Scientist: The target is a two-component system response regulator from Desulfuromonas sp.: MERSRWPGMVRQLMAKTVLVVDDSASTRQTVTFVLGRSGYSVVAAIDGIDALRKIAEEPIDLIVTEVNMPNLSGVDFVEEVRKSEGCVDIPVIVLTIENDQKVRKRMKQLDCADWLEKPLKTESLLSSVESALANSGGKH

The starting antibody Fv, numbered sequentially along each chain, is: VH: QVQLQQSDAELVKPGASVKISCKASGYLVRYYDMHWVKQKPEQGLEWIGYISMYNGETKYNEKFKGKATLTADKSSSTAYMQLNSLTSEDSAVYFCKMSTAIYWGQGTTLTVSS VL: DIVMTQSQKFMSTSLGNRVSVTCKASQNIGDKVAWFQQKPGQSPKTLIYSVDYRNSGVPDRFTGSGSGTDFTLTINNVQSEDLAEYFCQQYNSDPYTFGGGTKLEIK

Modelled complex:
Amino acid sequence: MERSRWPGMVRQLMAKTVLVVDDSASTRQTVTFVLGRSGYSVVAAIDGIDALRKIAEEPIDLIVTEVNMPNLSGVDFVEEVRKSEGCVDIPVIVLTIENDQKVRKRMKQLDCADWLEKPLKTESLLSSVESALANSGGKH
Amino acid sequence: QVQLQQSDAELVKPGASVKISCKASGYLVRYYDMHWVKQKPEQGLEWIGYISMYNGETKYNEKFKGKATLTADKSSSTAYMQLNSLTSEDSAVYFCKMSTAIYWGQGTTLTVSS
Amino acid sequence: DIVMTQSQKFMSTSLGNRVSVTCKASQNIGDKVAWFQQKPGQSPKTLIYSVDYRNSGVPDRFTGSGSGTDFTLTINNVQSEDLAEYFCQQYNSDPYTFGGGTKLEIK
């Protein structure tokens, strides 16, 4: 009988999947590098339409999204996520240069877990992702 | 796949107006920006503007403000471009495209002739 | 307006070869470049955007690279159906502008 001595190892091989939604190639690449080094699986999308397609194709545990993108904006994309069965509770972190308080208030109303300003700070991104994933596991 | 079907070729007189349609079908088409592009024979491509199929917001190349008016009918997934005060400079093939979709519309040839 | 220059108007190659179509922007456009293919008598197709993001359904022999002002579309293992004109476009600044095109001929 081959009894596993490391059952926790099997669970640790099931990486959480983060969807990064940004029309900037450098941001997609940087987020993928930072989160990938920390053990996350990262899927990239170039805009809100591409992001909706990716969500339909594979399970996503957390979203990091820009606000200002061609096709479906970040606000409109999150609105659609919050309407969709099976993904209404996915934690969303905003990563943007946008500073309009009306937009920020709207994203808070859409239950976004955090608002991070560009330029990207590695520690802030990692802390935000870890916190958002921990809180989603504790929901009701 | 996204598919775009444009209205038929137009032959019109100078000074007239024309309205070109582009009907979108496929997955997620209601979320795209619909772009319009002008191609004259043996010349480059010119971007005219776009309209959001989601919320109707528009953006125009300044060169085409007053010449082109973009509208959309969300219930039929159809975008429209009206071109006003036509001159021979407006003779071209006009394409609709959705920015992230592979396929453009088939093109609508506009001929402005006396 | 940002000028997009494709210095090669015509290119000729053989089946199976690798070709590179280049595009230069008159100012820094970051990664906001797209590539289109237009076959003779047909409307264009969008191949690549955001420098290297290949559209779903576009063969993986098409790749994009570059940054800032210098961009390249590379076609590996050229096939007969790749006979077309290739255009770049910047969408960083209004108005969006296209390159003049590069016609690829296959001998």

Where does it sit?

Colleague: The heavy chain covers target I49, L52, R53 and N71 through E80, while the light chain meets D23 to R28, I46, D50 and K54. All structures and outcomes here come from computation, not experiment. Each trial is compared with the parent sequence, the best design so far.

Scientist: In CDR-H1, heavy-chain L28 touches target I49, while Y31 lies against I49, L52 and L72 and hydrogen-bonds to E80. What are L28->V and Y31->E likely to do to binding?

Colleague: Likely diminish it greatly, and the model finds no reliable placement. Glutamate may be unwelcome between hydrophobic residues and acidic E80.

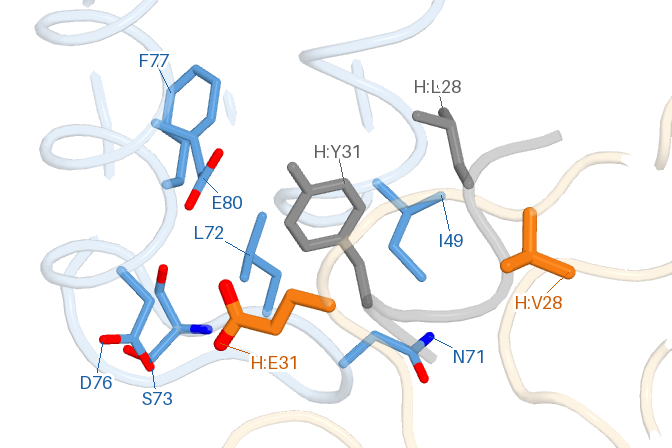
Heavy-chain L28->V and Y31->E overlaid near target I49, L72 and E80, with old side chains gray, new ones orange and target residues blue. These views use one predicted model apiece and draw its polar contacts as dashes; the text goes by what most predictions agree on, which may be fewer bonds.

Scientist: Heavy-chain T100 grazes target I46, D47 and N71, and light-chain D52 grazes R28 and Q29. Would T100->V with D52->T give the target a stronger partner?

Colleague: No, a much weaker one is predicted, with an uncertain pose. Such faint contacts don't explain it.

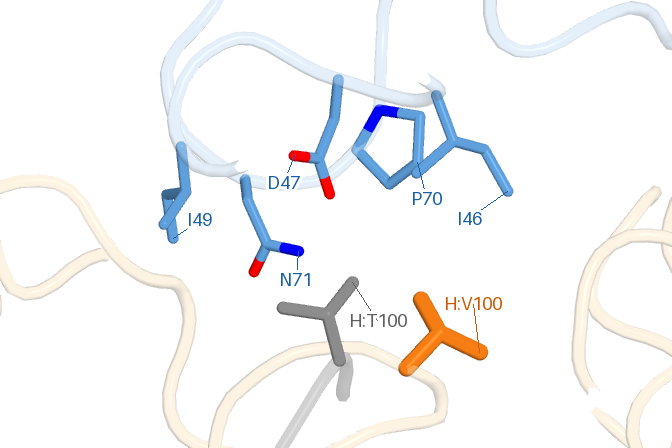
Heavy-chain T100->V overlaid near target I46, D47 and N71.

Scientist: Heavy-chain D33 and S99 both hydrogen-bond to target N71. Does the D33->Q, S99->H variant enhance binding?

Colleague: Yes, predicted binding improves, and this becomes the parent sequence. Both new residues rest against P70 and N71, Q33 keeps a backbone bond to N71, and heavy-chain T100 gains a bond there. The larger side chains probably cover this loop better.

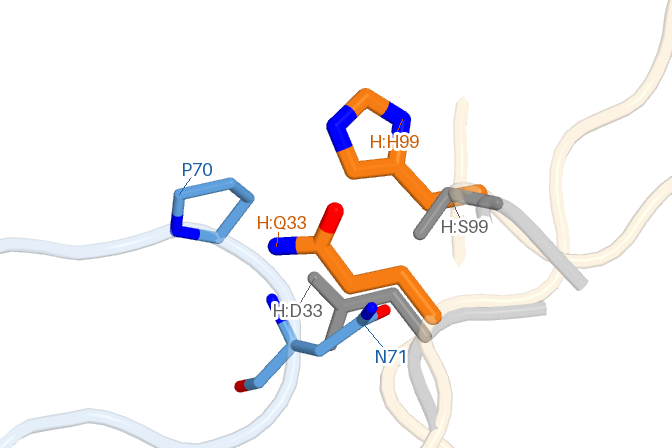
Heavy-chain D33->Q and S99->H beside target P70 and N71.

Scientist: With heavy-chain Q33 on that loop, and T100 touching target I46 and bonding to N71, what are Q33->N and T100->S likely to do?

Colleague: Likely weaken binding sharply, leaving no dependable pose. Each removes a carbon, perhaps loosening the fit.

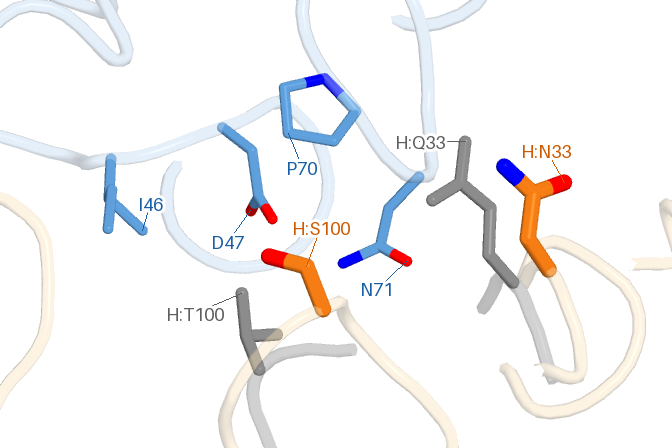
Heavy-chain Q33->N and T100->S overlaid near target I46, P70 and N71.

Scientist: Heavy-chain Y27 brushes target R53 and A56, Y31 bonds to E80, and Y32 to R53. Light-chain Y53 bonds to D50 and K54. Do heavy-chain Y27->K, Y31->K and Y32->F with light-chain Y53->R make a stronger partner?

Colleague: No, a far weaker one in the prediction, with no trustworthy placement. Lost rings and added positive charge near target R53 and K54 could both contribute.

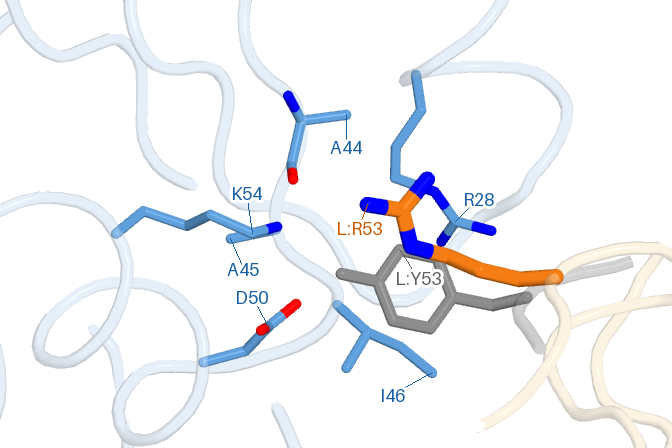
Light-chain Y53->R overlaid near target R28, D50 and K54.

Scientist: Heavy-chain Y31 covers the target's I49 patch, Q33 and H99 meet P70 and N71, and A101 has no lasting contact. Do Y31->F, Q33->N, H99->S and A101->G enhance binding?

Colleague: No, they reduce predicted binding. F31 keeps the packing without the E80 bond. S99 bonds to N71, but N33 only grazes it, and neither reaches P70. Thinner coverage of that loop may be the cost.

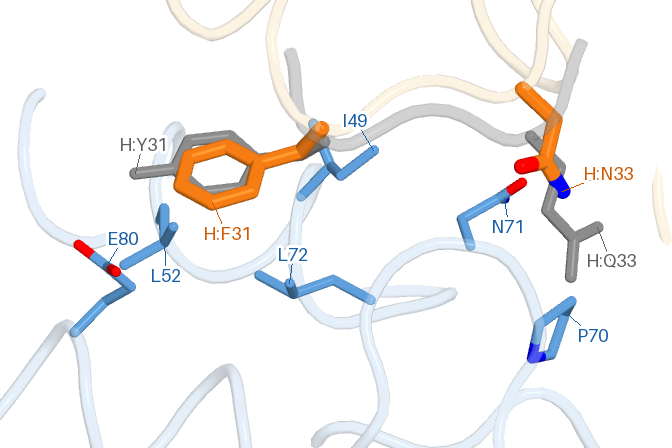
Heavy-chain Y31->F and Q33->N near target I49, N71 and E80.

Scientist: Heavy-chain Y32 meets target I49 and R53, Y54 meets L72 and D76, and T100 meets I46 and N71. Light-chain D52 now forms a salt bridge with R28. What should heavy-chain Y32->V, Y54->H and T100->Q with light-chain D52->L do?

Colleague: Likely diminish binding severely, and the pose is doubtful. Leucine cannot form that salt bridge, one of several possible causes.

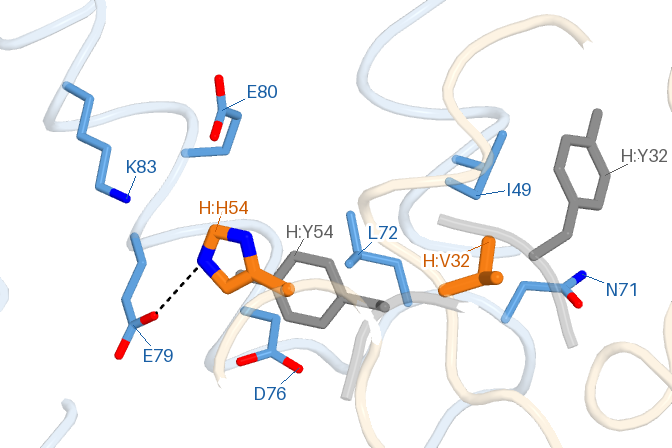
Heavy-chain Y32->V and Y54->H near target I49, L72 and D76.

Scientist: Heavy-chain Y31 still bonds to target E80, and T100 to N71. Could you check whether Y31->F with T100->N makes a stronger partner?

Colleague: Yes, a stronger one is predicted, and both changes carry forward. F31 stays against I49, L72 and E80, so the hydroxyl looks dispensable. N100 touches I46 and hydrogen-bonds to D47, which suits an amide. Neither can be credited alone.

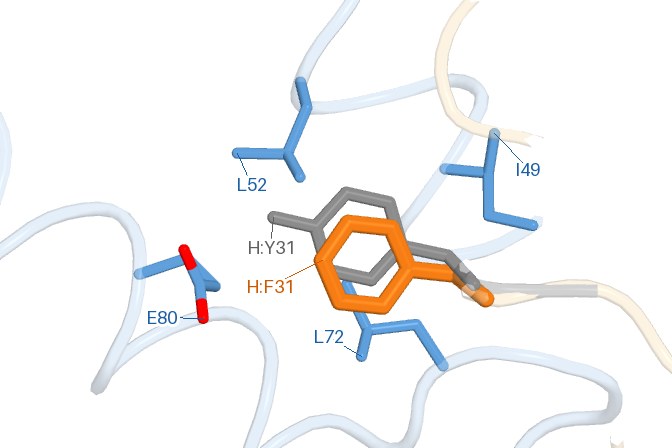
Heavy-chain Y31->F among target I49, L52, L72 and E80.

Scientist: Heavy-chain Y32 touches target I49, and Q33 touches P70 and N71. Light-chain S50 bonds to R28 and the D23 and A25 backbone, and Y53 to D50 and K54. Do heavy-chain Y32->T and Q33->H with light-chain S50->D and Y53->Q enhance binding?

Colleague: No, computed binding falls steeply, with no settled pose. Two rings disappear, and aspartate may be repelled by target D23.

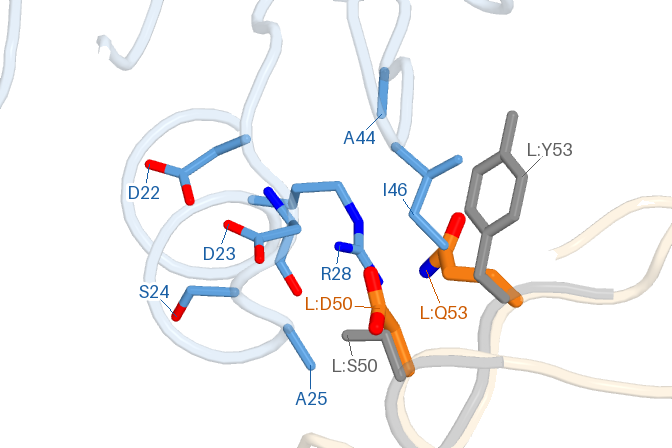
Light-chain S50->D and Y53->Q overlaid near target D23, R28 and I46.

Scientist: Heavy-chain Y32 rests on target I49, and Y54 on L72 and D76. What are Y32->E and Y54->I likely to do?

Colleague: Likely diminish binding greatly, with the placement unclear. These hydrophobic target residues may prefer broad rings against them.

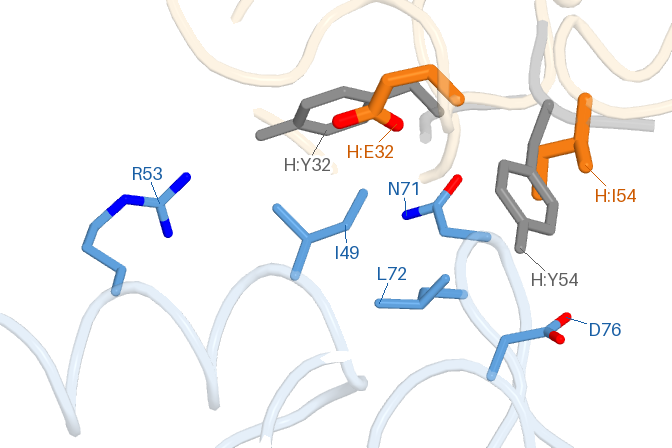
Heavy-chain Y32->E and Y54->I overlaid near target I49 and L72.

Scientist: Heavy-chain F31 contacts target I49, L72 and E80, and light-chain S50 bonds around D23 and R28. Would F31->H with S50->D make a stronger partner?

Colleague: No, a much weaker one is expected, without a credible pose. Histidine may be too polar for that patch, and S50->D again puts an acid beside an acid.

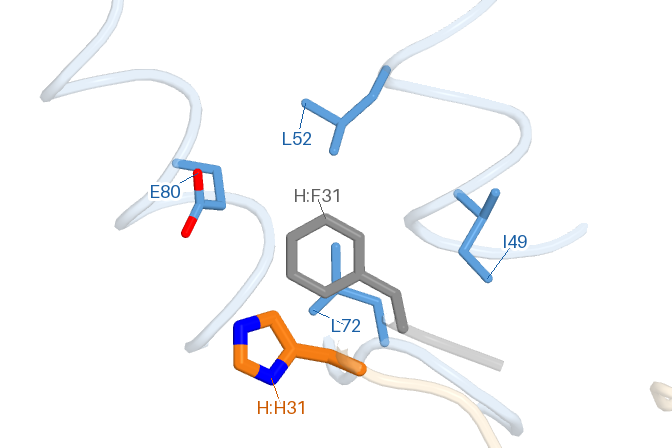
Heavy-chain F31->H overlaid near target I49, L72 and E80.

Scientist: Heavy-chain F31 holds that same patch, and light-chain D52 pairs with target R28 and Q29. Does the F31->Y, D52->Y variant enhance binding?

Colleague: No, predicted binding drops heavily, and the pose is unreliable. Earlier parent sequences accommodated Y31, so I suspect the lost salt bridge.

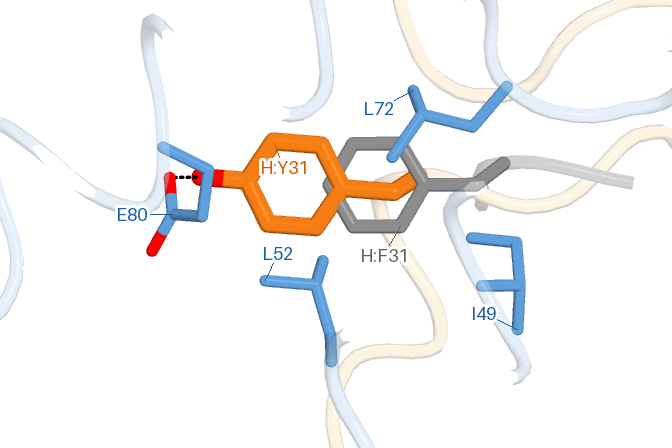
Heavy-chain F31->Y near target I49, L72 and E80.

Scientist: Heavy-chain Q33 lies on target P70 and N71. Light-chain Y53 lies on R28 and I46 and bonds to D50 and K54. What should Q33->I and Y53->F do?

Colleague: Likely diminish binding sharply, with no convincing placement. Phenylalanine lacks the hydroxyl for those bonds, though branched isoleucine could also fit poorly.

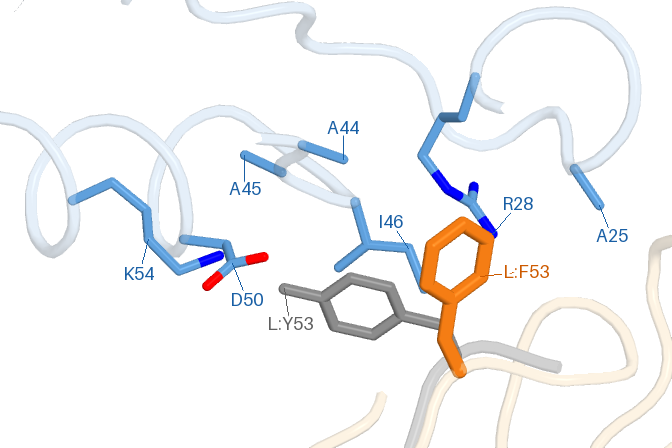
Light-chain Y53->F overlaid near target I46, D50 and K54.

Scientist: Heavy-chain Y27 skims target A56, while heavy-chain N55 and light-chain N55 and Y91 have no persistent contact. Do heavy-chain Y27->W and N55->Y with light-chain N55->L and Y91->H make a stronger partner?

Colleague: Yes, a stronger one is predicted, and all four enter the parent sequence. W27 lies against R53 and A56, with a backbone bond to R53. Heavy-chain Y55 hydrogen-bonds to S73 and D76. The new light-chain residues make no steady contact, so the heavy-chain rings probably help by widening the interface, though neither is tested alone.

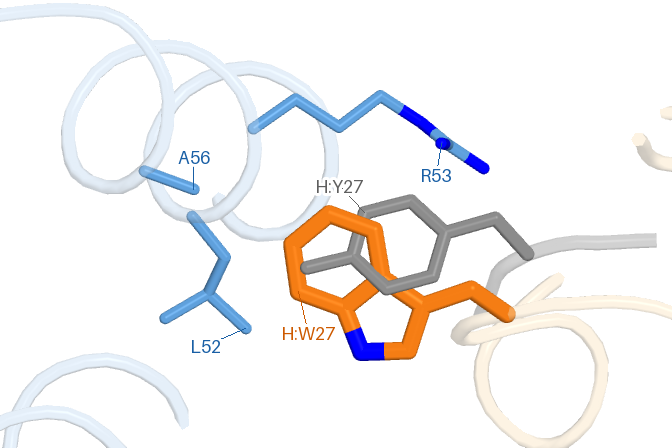
Heavy-chain Y27->W beside target L52, R53 and A56.

Scientist: Heavy-chain Y32 touches target I49 and bonds to R53, and light-chain K32 forms a salt bridge with D23. Do Y32->E and K32->Y enhance binding?

Colleague: No, they greatly reduce modelled binding. E32 still touches I49 but has no bond to R53, despite its opposite charge. The new tyrosine merely rests against D23. Losing those polar links probably hurts.

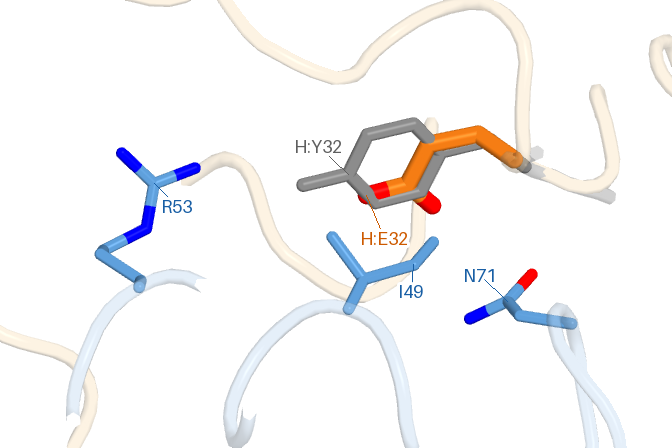
Heavy-chain Y32->E near target I49, R53 and N71.

Scientist: Heavy-chain L28 touches target I49, L52 and R53, Y54 touches L72, and Y55 bonds to S73 and D76. Light-chain D31 bonds to the A25 and S26 backbone. What are heavy-chain L28->I, Y54->L and Y55->K with light-chain D31->W likely to do?

Colleague: Likely diminish binding greatly. I28 keeps only I49, L54 loses contact, and K55 just skims D76. W31 lies over D23 to A25 without the backbone bonds, and light-chain K32 loses its salt bridge. Added bulk apparently cannot replace those interactions.

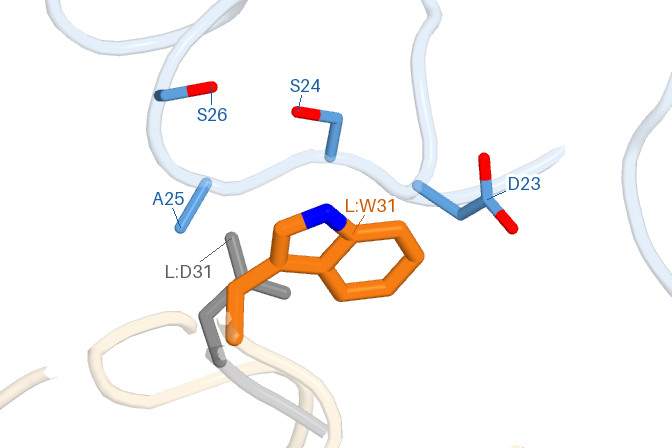
Light-chain D31->W beside target D23, S24, A25 and S26.

Scientist: Which design comes out best overall?

Colleague: The one from the Y27->W trial, predicted to bind far better than the start, with a confidently modelled interface. It carries heavy-chain W27, F31, Q33, Y55, H99 and N100, and light-chain L55 and H91: VH: QVQLQQSDAELVKPGASVKISCKASGWLVRFYQMHWVKQKPEQGLEWIGYISMYYGETKYNEKFKGKATLTADKSSSTAYMQLNSLTSEDSAVYFCKMHNAIYWGQGTTLTVSS VL: DIVMTQSQKFMSTSLGNRVSVTCKASQNIGDKVAWFQQKPGQSPKTLIYSVDYRLSGVPDRFTGSGSGTDFTLTINNVQSEDLAEYFCQQHNSDPYTFGGGTKLEIK

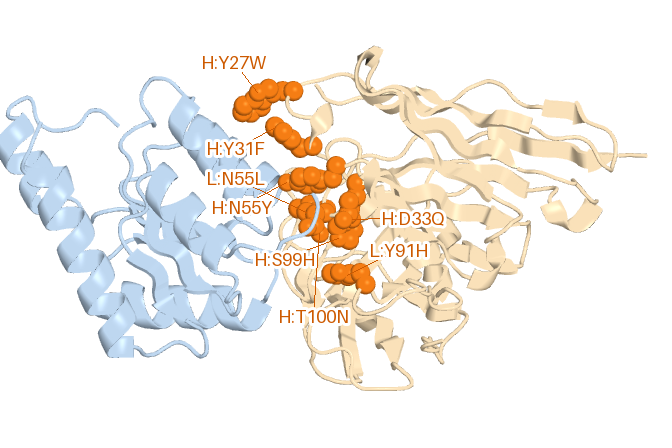
The final complex, target pale blue and binder pale orange, with side chains that differ from the start as orange spheres.

Scientist: So what does this target want from a binder?

Colleague: The predictions favor heavy-chain L28 and aromatic rings at 31, 32 and 54 over target I49 and L72, flanked by W27 at R53 and Y55 at S73 and D76. They favor Q33 and H99 against the P70 and N71 loop, and the N100 amide at D47.

The light chain supplies polar partners: D31 for the A25 and S26 backbone, K32 for D23, small neutral S50 and acidic D52 for R28, and Y53 for D50 and K54.

Changes always came in groups, so individual roles are inferred. Still, the predictions argue against charge at heavy-chain 31 or 32, shorter side chains at the N71 loop, an acid at light-chain 50, and giving up the light chain's salt bridges.